How does an antibody grip a surface crowded with lysines and arginines? Their side chains are long, flexible and comfortable in water, so a binder must make up for the hydration it strips away. That is the problem posed by this site on a bacterial YlxR domain-containing protein.

Target sequence: MKGKKKSPLRKCVITNDMKPKKELIRIVRTPEGEVLLDHTSKKSGRGAYISSDQSVIEEAKKKNTLARHLKVDIPEQLYEELLLEANKGNKS

The binder is an antibody Fv, its heavy and light chains each numbered sequentially.

Starting design: VH: QVQLVQSGAEVKKPGSSVKVSCKASGGNFRNYEHHWVRQAPGQGLEWMGEILLIDDSTDYNQRFKGRVTITADESTSTAYMELSSLRSEDTAVYYCARLRLAGDGEVTVIWGQGTLVTVSS VL: DIVMTQTPLSLSVTPGQPASISCRSSQSLGKSLAKRGIHWYLQKPGQSPQLLIYELSNRASGVPDRFSGSGSGTDFTLKISRVEAEDVGVYYCMQRDKPPDTFGQGTKLEIK

The two are predicted to dock like this:
């Protein structure tokens, strides 16, 4: 049923859609408690994937969904970084 | 009708290890948090750790760090918890629990039936 | 680690009467993680635990409306408006606000 893709699929925590990792941005809460974008998908800690899409990121901010998934407050600056990252790779 | 079925009771000697399995029927195994909780006889619940497969991450209660290893096998929909260097105070019922974090905010939790591990000389 | 302290540890209730169980956390909870950060479980005799209340006040699916949760900061309460025989068991509060997850020590509810 599932198509064979070169990139593994992950769930966007906002839309619940399964997408190739290249269409997602990983945010991680490190063991030390820092919240960062993880461009490598290899950083240690609890993570969440979000669509690289401005409207999805705005909804995440409005609903505070990342904080629920990561069990930590999300700095305002992180949302700014997410929006910048989405604009680099895509126009939506 | 999702169920978590755990491996059977075990009797172990001090200093050995035990590995408890937890097989899930149905559902997308990868999209859940898989937790382990134990309960010593007549005592309360104690969280041991979790594995989050969608992110390939583990988190352990610091009280068990170095002795607890949690793993999973997606192909069999089975989670495992291994506790090493067993002592008599590790005698307990060990539970697996699966937690769904829905995007709509609803939380559901399903528990296995528990596995009694007895540690005695 | 956040310590969760329950009172009373044991409760004997006449059927039809209300019951109240208190849970106090060693640190303030519910800052930004879905507002409230406290959950309640019931472990009936011989059974695995089951979720009653999640995120302070939301009843899990199938839980009767006689169960309610409330509180803020460090003080949280589970109330049963009319205790029934099926309510016997041990009640645990639990926090997931800051790892590691921790449970209260339990409150045993019995029918008088």
């Amino acid at each position: 049923m599932k198509g064979k893709k070169k990139s593994p699929l992950r769930k966007c925590v906002i839309t619940n859609d399964m997408k190739p990792k290249k269409e997602l941005i990983r945010i991680v809460r490190t063991p030390e408690g820092e919240v960062l974008l993880d461009h490598t998908s290899k950083k240690s800690g609890r993570g969440a994937y979000i669509s690289s899409d401005q409207s999805v990121i705005e909804e995440a901010k409005k609903k505070n969904t990342l904080a629920r998934h990561l069990k930590v407050d999300i700095p305002e600056q992180l949302y700014e970084e997410l929006l910048l990252e989405a604009n680099k790779g895509n126009k939506s | 009708q999702v169920q978590l079925v755990q491996s059977g009771a075990e009797v172990k000697k001090p200093g050995s290890s035990v590995k408890v399995s937890c097989k899930a029927s149905g559902g997308n195994f990868r999209n859940y948090e898989h937790h382990w909780v134990r309960q010593a006889p007549g005592q309360g619940l104690e969280w041991m750790g979790e594995i989050l497969l969608i992110d390939d991450s583990t988190d352990y209660n610091q009280r068990f760090k170095g002795r607890v290893t949690i793993t999973a096998d997606e192909s069999t929909s089975t989670a495992y918890m291994e506790l090493s260097s067993l002592r008599s105070e590790d005698t307990a019922v060990y539970y697996c629990a699966r937690l769904r974090l829905a995007g709509d905010g609803e939380v559901t939790v399903i528990w296995g039936q528990g596995t009694l591990v007895t540690v005695s000389s | 680690d956040i310590v969760m302290t329950q009172t009373p540890l044991s409760l004997s209730v006449t059927p039809g009467q209300p019951a109240s169980i208190s849970c106090r956390s060693s640190q303030s909870l519910g800052k930004s993680l879905a507002k409230r950060g406290i959950h309640w479980y019931l472990q009936k005799p011989g059974q695995s635990p089951q979720l009653l209340i999640y995120e302070l006040s939301n009843r899990a699916s199938g839980v009767p409306d006689r169960f309610s949760g409330s509180g803020s900061g460090t003080d949280f309460t589970l109330k049963i408006s009319r205790v029934e025989a099926e309510d016997v068991g041990v009640y645990y509060c639990m926090q997931r606000d800051k790892p590691p997850d921790t449970f209260g020590q339990g409150t045993k509810l019995e029918i008088k």

Every structure and outcome here is computed rather than measured, so read each effect on binding as a prediction. Each step ranks a variant against the current lead, the best design so far. The starting design has no reliably modeled position on the target.

## Step 1: heavy 54

Is binding increased, decreased or unchanged by heavy p.Ile54Leu?

Result: Predicted to be unchanged, so the starting design stays. This CDR-H2 substitution moves a branch while preserving size and hydrophobicity. Neither version is placed securely enough to compare contacts.

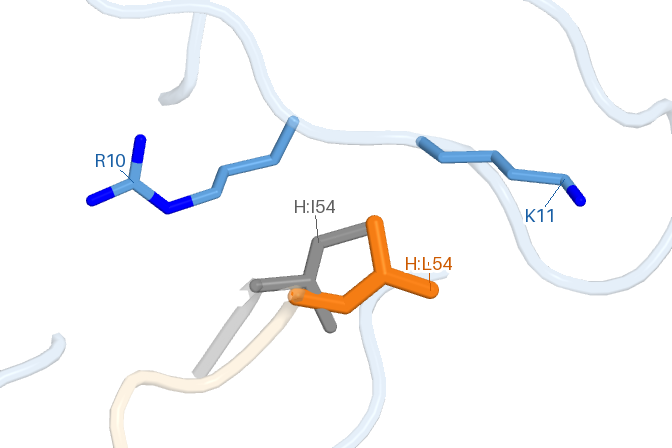
Heavy p.Ile54Leu with target Arg10 and Lys11, showing the old side chain in gray, the new in orange and target residues in blue. In every panel, a dashed line is a polar contact in that particular model; a bond that most other predictions lack is treated as absent in the text.

## Step 2: heavy 103, light 55

Is heavy p.Gly103Tyr + light p.Glu55Gln likely to gain or lose affinity?

Result: Likely to lose affinity. CDR-H3 acquires a bulky ring and CDR-L2 gives up a negative charge. Either could matter, but there is no dependable complex to inspect.

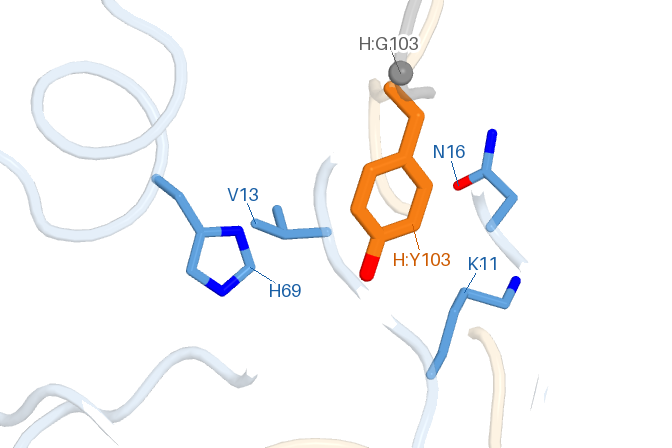
Heavy p.Gly103Tyr with target Lys11, Val13, Asn16 and His69.

## Step 3: heavy 55 and 56

Claim: heavy p.Asp55Ala + p.Asp56Gly binds better than the current lead. Agree or disagree?

Result: Disagree; it is predicted to bind worse. The binding geometry remains uncertain, though removing two CDR-H2 carboxylates plausibly reduces attraction to a basic target.

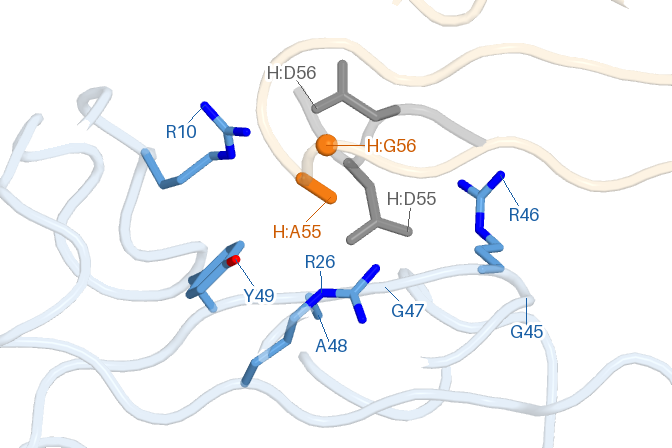
Heavy p.Asp55Ala + p.Asp56Gly with target Arg10, Arg26, Arg46 and Gly47.

## Step 4: heavy 57, light 33

Does heavy p.Ser57Gln + light p.Leu33Asn disrupt association with the target?

Result: Yes, modeled association suffers. A polar CDR-H2 side chain lengthens, and a hydrophobic one in CDR-L1 turns polar. With no trustworthy contacts, the cause stays open.

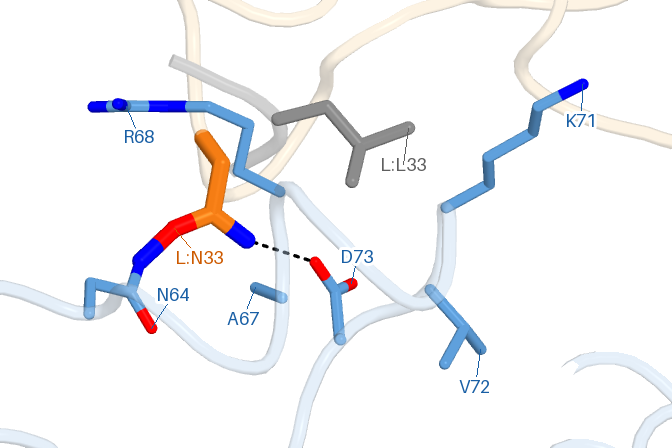
Light p.Leu33Asn with target Asn64, Ala67 and Asp73.

## Step 5: heavy 105, light 32

Is heavy p.Gly105Lys + light p.Ser32Arg harmful or helpful?

Result: Harmful, the prediction suggests. CDR-H3 and CDR-L1 each gain a positive charge that the target may repel, although no settled structure confirms this.

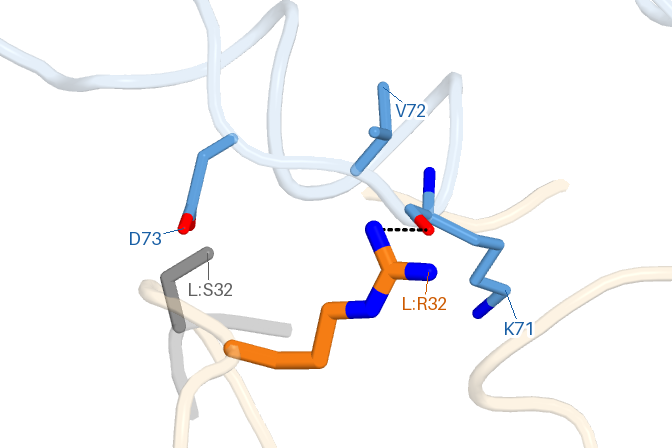
Light p.Ser32Arg with target Lys71, Val72 and Asp73, the old binder superimposed on the new pose.

## Step 6: heavy 56

Would you classify binding after heavy p.Asp56Gln as increased, decreased or unchanged?

Result: Decreased in the prediction, so the starting design still leads. This lone CDR-H2 substitution replaces an acid with a longer, neutral amide. Contacts cannot be assigned, but the charge probably matters.

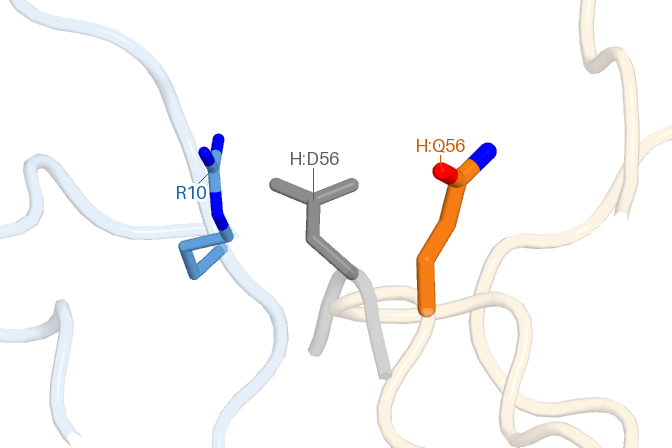
Heavy p.Asp56Gln with target Arg10.

## Step 7: heavy 103

Should heavy p.Gly103Lys be expected to gain or lose affinity?

Result: Likely to gain affinity, and it becomes the current lead. The complex is now modeled with confidence, yet this CDR-H3 lysine only grazes target Thr15 and Asn16. Those contacts do not explain the gain; perhaps replacing glycine restricts the loop.

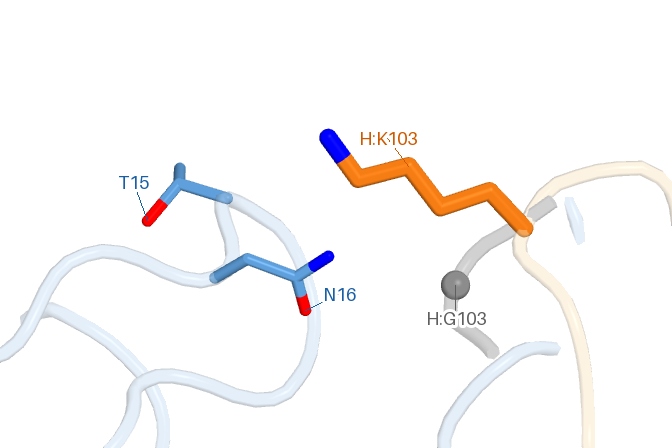
Heavy p.Gly103Lys with target Thr15 and Asn16.

## Step 8: heavy 55 and 56

Claim: heavy p.Asp55Phe + p.Asp56Gly improves on the current lead. Agree or disagree?

Result: Disagree; computed binding is worse. In the lead, heavy Asp55 forms a salt bridge with target Arg26 and a hydrogen bond to the target Gly47 backbone, while heavy Asp56 pairs with target Arg10. Phenylalanine and glycine offer no equivalent groups, and the variant can no longer be placed reliably.

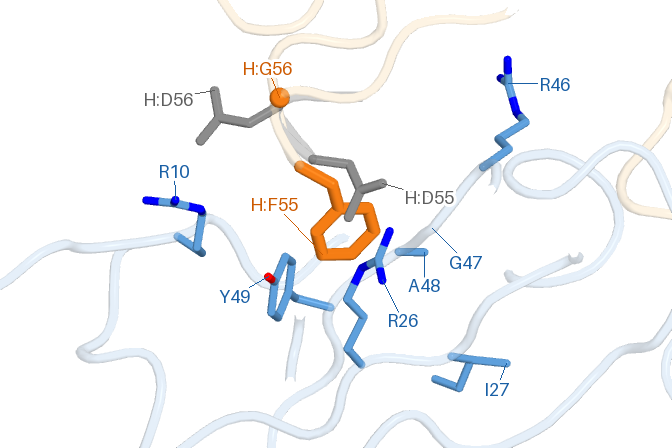
Heavy p.Asp55Phe + p.Asp56Gly, overlaid on the earlier design's pose, with target Arg10, Arg26 and Gly47.

## Step 9: heavy 31, light 33

Does heavy p.Asn31Asp + light p.Leu33Gln disrupt association?

Result: No, predicted association is promoted, and both substitutions carry forward. In CDR-H1, a hydrogen bond to target Lys11 becomes a salt bridge. Light Leu33 hardly reaches target Asp73, whereas glutamine rests against target Asn64 and Asp73, hydrogen-bonds to the target Ile74 backbone, and bonds to Asp73 through its own backbone. Light Arg36 also meets target Lys71. Both substitutions look like better polar matches, but their contributions cannot be separated.

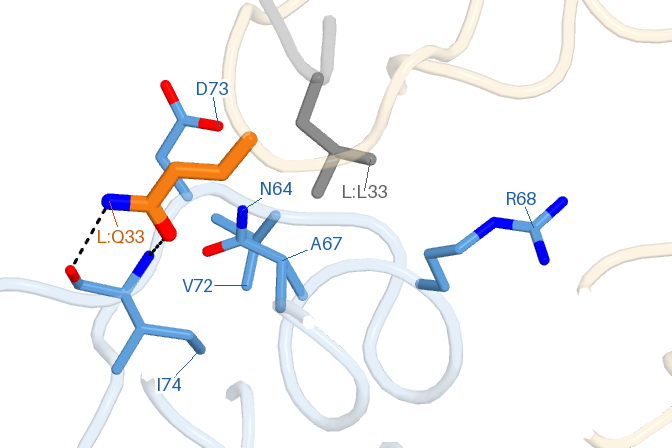
Light p.Leu33Gln with target Asn64, Asp73 and Ile74.

## Step 10: heavy 56, light 97

Is heavy p.Asp56Glu + light p.Asp97Lys harmful or helpful?

Result: Apparently harmful to modeled binding. Heavy Glu56 keeps the salt bridge to target Arg10. In CDR-L3, an aspartate that skims target Arg29 and Lys71 becomes a lysine that touches target Val72 and pairs with Asp73. Elsewhere, heavy Asp59 gains a bridge to target Arg29, while light Arg36 leaves target Lys71 and approaches the like-charged Arg68. That repulsion may contribute, but the contacts do not clearly explain the loss.

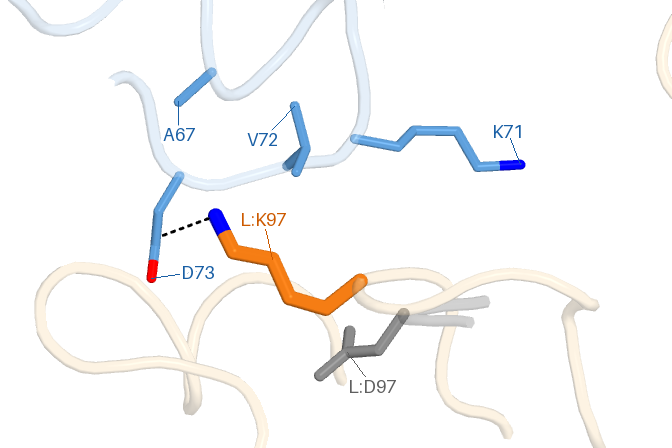
Light p.Asp97Lys with target Lys71, Val72 and Asp73.

## Step 11: heavy 56 and 105

Does heavy p.Asp56Gly + p.Gly105Ala leave binding increased, decreased or unchanged?

Result: Predicted binding is decreased. Heavy 56 loses its salt bridge to target Arg10, and heavy 105 its backbone hydrogen bond to target Arg68. Neighbors shift too, with heavy Ser57 replacing heavy Asp55 at the target Gly47 backbone. Either substitution could be responsible.

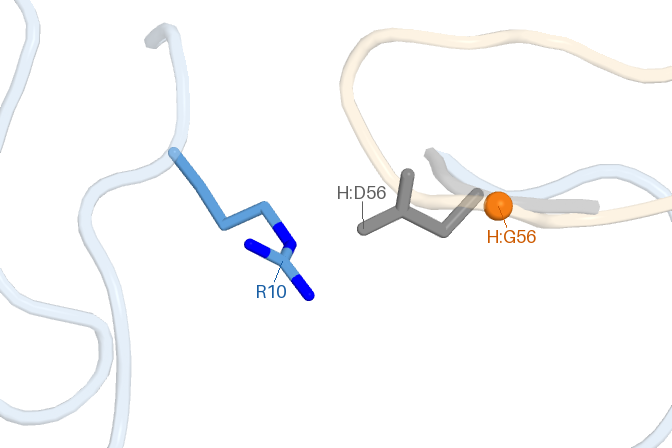
Heavy p.Asp56Gly with target Arg10.

## Step 12: heavy 54 and 102

Is heavy p.Ile54Leu + p.Ala102Val more likely to gain affinity or lose it?

Result: Likely to lose it. Heavy Ile54 brushes target Arg10, Val13, Tyr49 and His69, while leucine leans on target Lys11. Heavy 102, in CDR-H3, makes no lasting contact either way. Light Arg36 and Arg96 stop packing against target Lys71, and Arg36 bonds to the backbone of target Arg68, near its positive charge. Leucine alone looks neutral in step 1, which casts suspicion on valine, though the background differs.

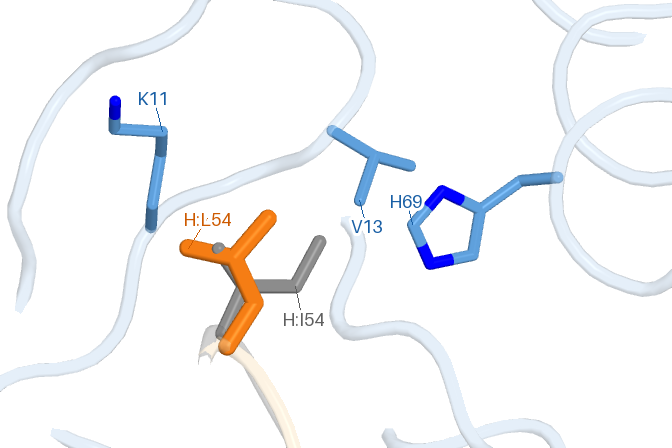
Heavy p.Ile54Leu with target Lys11, Val13 and His69.

## Step 13: light 33 and 34

Claim: light p.Gln33Thr + p.Ala34Gln is a better binder than the current lead. Agree or disagree?

Result: Disagree; it is predicted to be about equal, and the lead stays. Light 33 trades its bonds to target Asp73 and Ile74 for a backbone hydrogen bond to target Asn64, and light 34 shifts from target Ala67 to Asn64. A new salt bridge between heavy Asp59 and target Arg29 may help offset the losses.

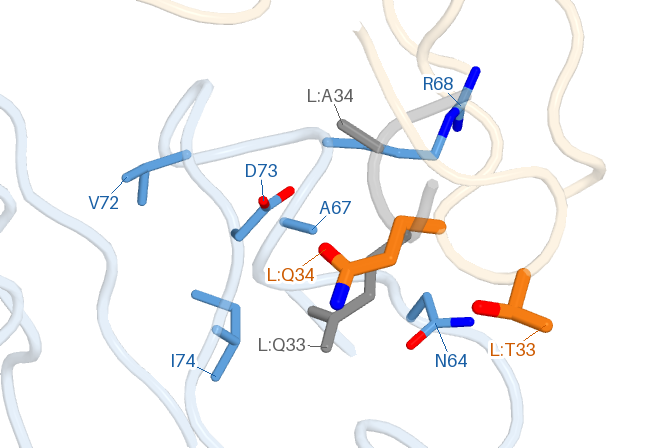
Light p.Gln33Thr + p.Ala34Gln with target Asn64, Ala67, Asp73 and Ile74.

## Step 14: heavy 52 and 103

Does heavy p.Leu52Ser + p.Lys103Pro disrupt association?

Result: No, predicted association is greatly promoted, and this variant becomes the current lead. In CDR-H2, serine gives up most of leucine's contact with target Arg46. Proline settles against target Asn16, which lysine only grazes. Heavy Arg30 now lies against target Arg10 and Met18, and heavy Ile54 against target Val13, while some light-chain packing at target Lys71 and Arg29 disappears.

Proline may stiffen CDR-H3 while shedding a positive charge, and the smaller serine may let the heavy chain seat more closely. Neither is tested alone.

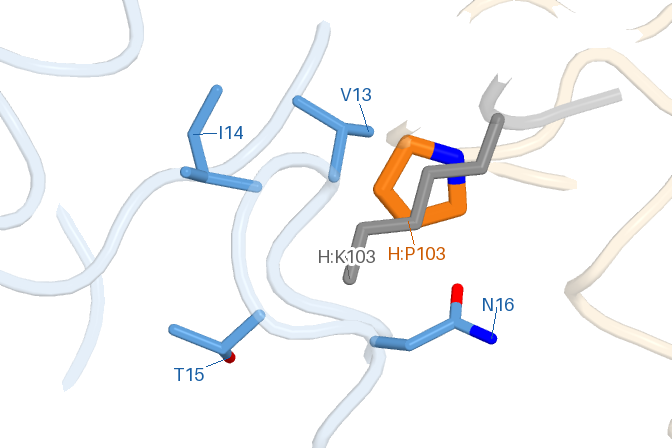
Heavy p.Lys103Pro with target Val13, Ile14, Thr15 and Asn16.

## Step 15: heavy 55, light 96

Is heavy p.Asp55Glu + light p.Arg96Asn harmful or helpful?

Result: Very harmful, according to the prediction. The longer acid abandons target Arg26 and Tyr49 for Arg46 and His69, and the packing just gained by heavy Arg30 and Ile54 is lost. In CDR-L3, asparagine removes a positive charge near target Arg46 and Lys71 but makes no stable contact. Since that should ease repulsion, the acid's extra length is the likelier cause, though unproven.

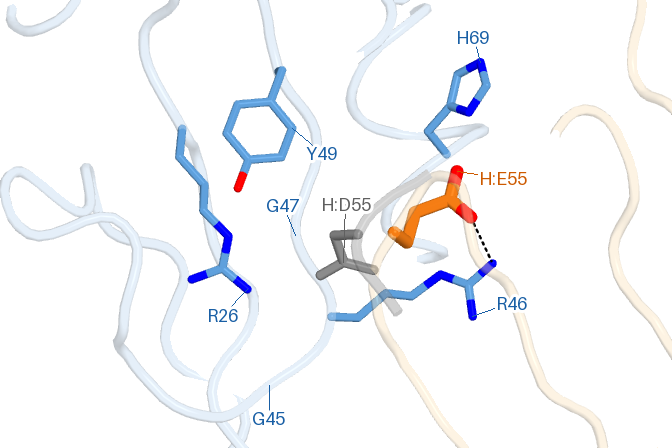
Heavy p.Asp55Glu with target Arg26, Arg46, Tyr49 and His69.

## Step 16: heavy 50 and 101

Is binding increased, decreased or unchanged with heavy p.Glu50Asp + p.Leu101Thr?

Result: Computed binding is decreased. In CDR-H2, heavy Glu50 bridges target Arg46 and Lys71, but the shorter aspartate reaches only Arg46. In CDR-H3, heavy Leu101 covers target Arg68 and His69, but threonine covers only Arg68. Heavy Gly105 also loses its hydrogen bond. New contacts elsewhere seem not to compensate for the reduced reach.

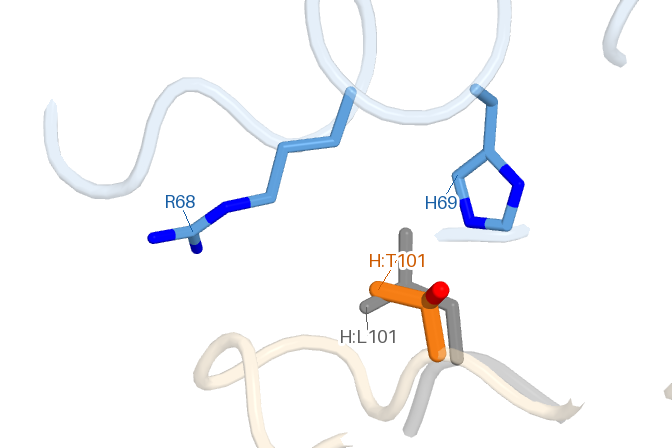
Heavy p.Leu101Thr with target Arg68 and His69.

## Step 17: heavy 56

Is heavy p.Asp56Tyr likely to gain or lose affinity?

Result: Likely to lose a great deal. Tyrosine lies against target Arg10 but cannot form aspartate's salt bridge. Heavy Ile54, Asp55 and Arg30 also lose packing with target His69, Tyr49 and Arg10, respectively. The aspartate probably helps hold its neighbors in position.

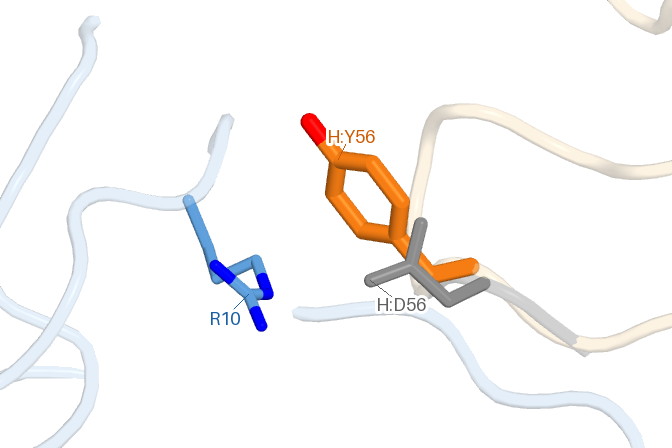
Heavy p.Asp56Tyr with target Arg10.

## What the target wants

The best design comes from step 14 and is predicted to bind far better than the start. It carries heavy p.Asn31Asp + p.Leu52Ser + p.Gly103Pro and light p.Leu33Gln.

Final design: VH: QVQLVQSGAEVKKPGSSVKVSCKASGGNFRDYEHHWVRQAPGQGLEWMGEISLIDDSTDYNQRFKGRVTITADESTSTAYMELSSLRSEDTAVYYCARLRLAPDGEVTVIWGQGTLVTVSS VL: DIVMTQTPLSLSVTPGQPASISCRSSQSLGKSQAKRGIHWYLQKPGQSPQLLIYELSNRASGVPDRFSGSGSGTDFTLKISRVEAEDVGVYYCMQRDKPPDTFGQGTKLEIK

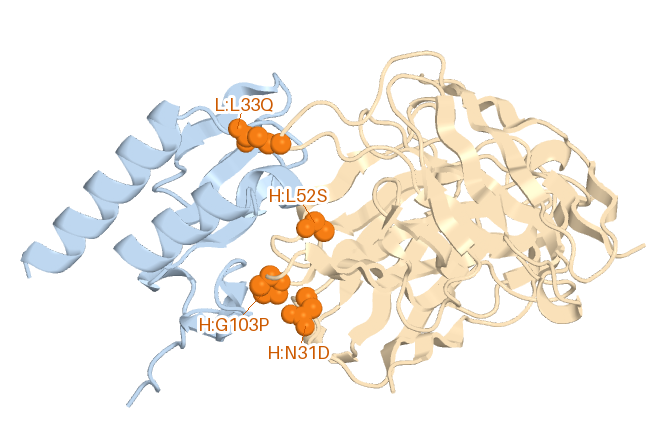
The final complex, with the target in pale blue, the binder in pale orange and side chains that differ from the start as orange spheres.

The predictions favor well-placed acids facing the target's basic residues: heavy Asp31 for Lys11, heavy Glu33 for Arg46, heavy Glu50 for Arg46 and Lys71, heavy Asp55 for Arg26, heavy Asp56 for Arg10, and light Glu55 for Arg68. The evidence is cleanest at heavy 56, where two single substitutions each lower predicted binding. Length seems to count as well, with glutamate favored at heavy 50 and aspartate at heavy 55.

Around these charges, the models favor nonpolar packing from heavy Ile54, Leu101 and Pro103, alongside a small serine at heavy 52 and glycine at heavy 105. CDR-L1 supplies hydrogen bonds around target Asn64, Asp73 and Ile74, where light Gln33 with Ala34 and light Thr33 with Gln34 serve about equally.

The predictions argue against neutralizing or resizing the CDR-H2 acids, shortening heavy Leu101, or enlarging heavy Gly105, though most of that evidence comes from paired substitutions. Added positive charge also deserves caution: it accompanies predicted losses at heavy 105, light 32 and light 97, and a gain only at heavy 103.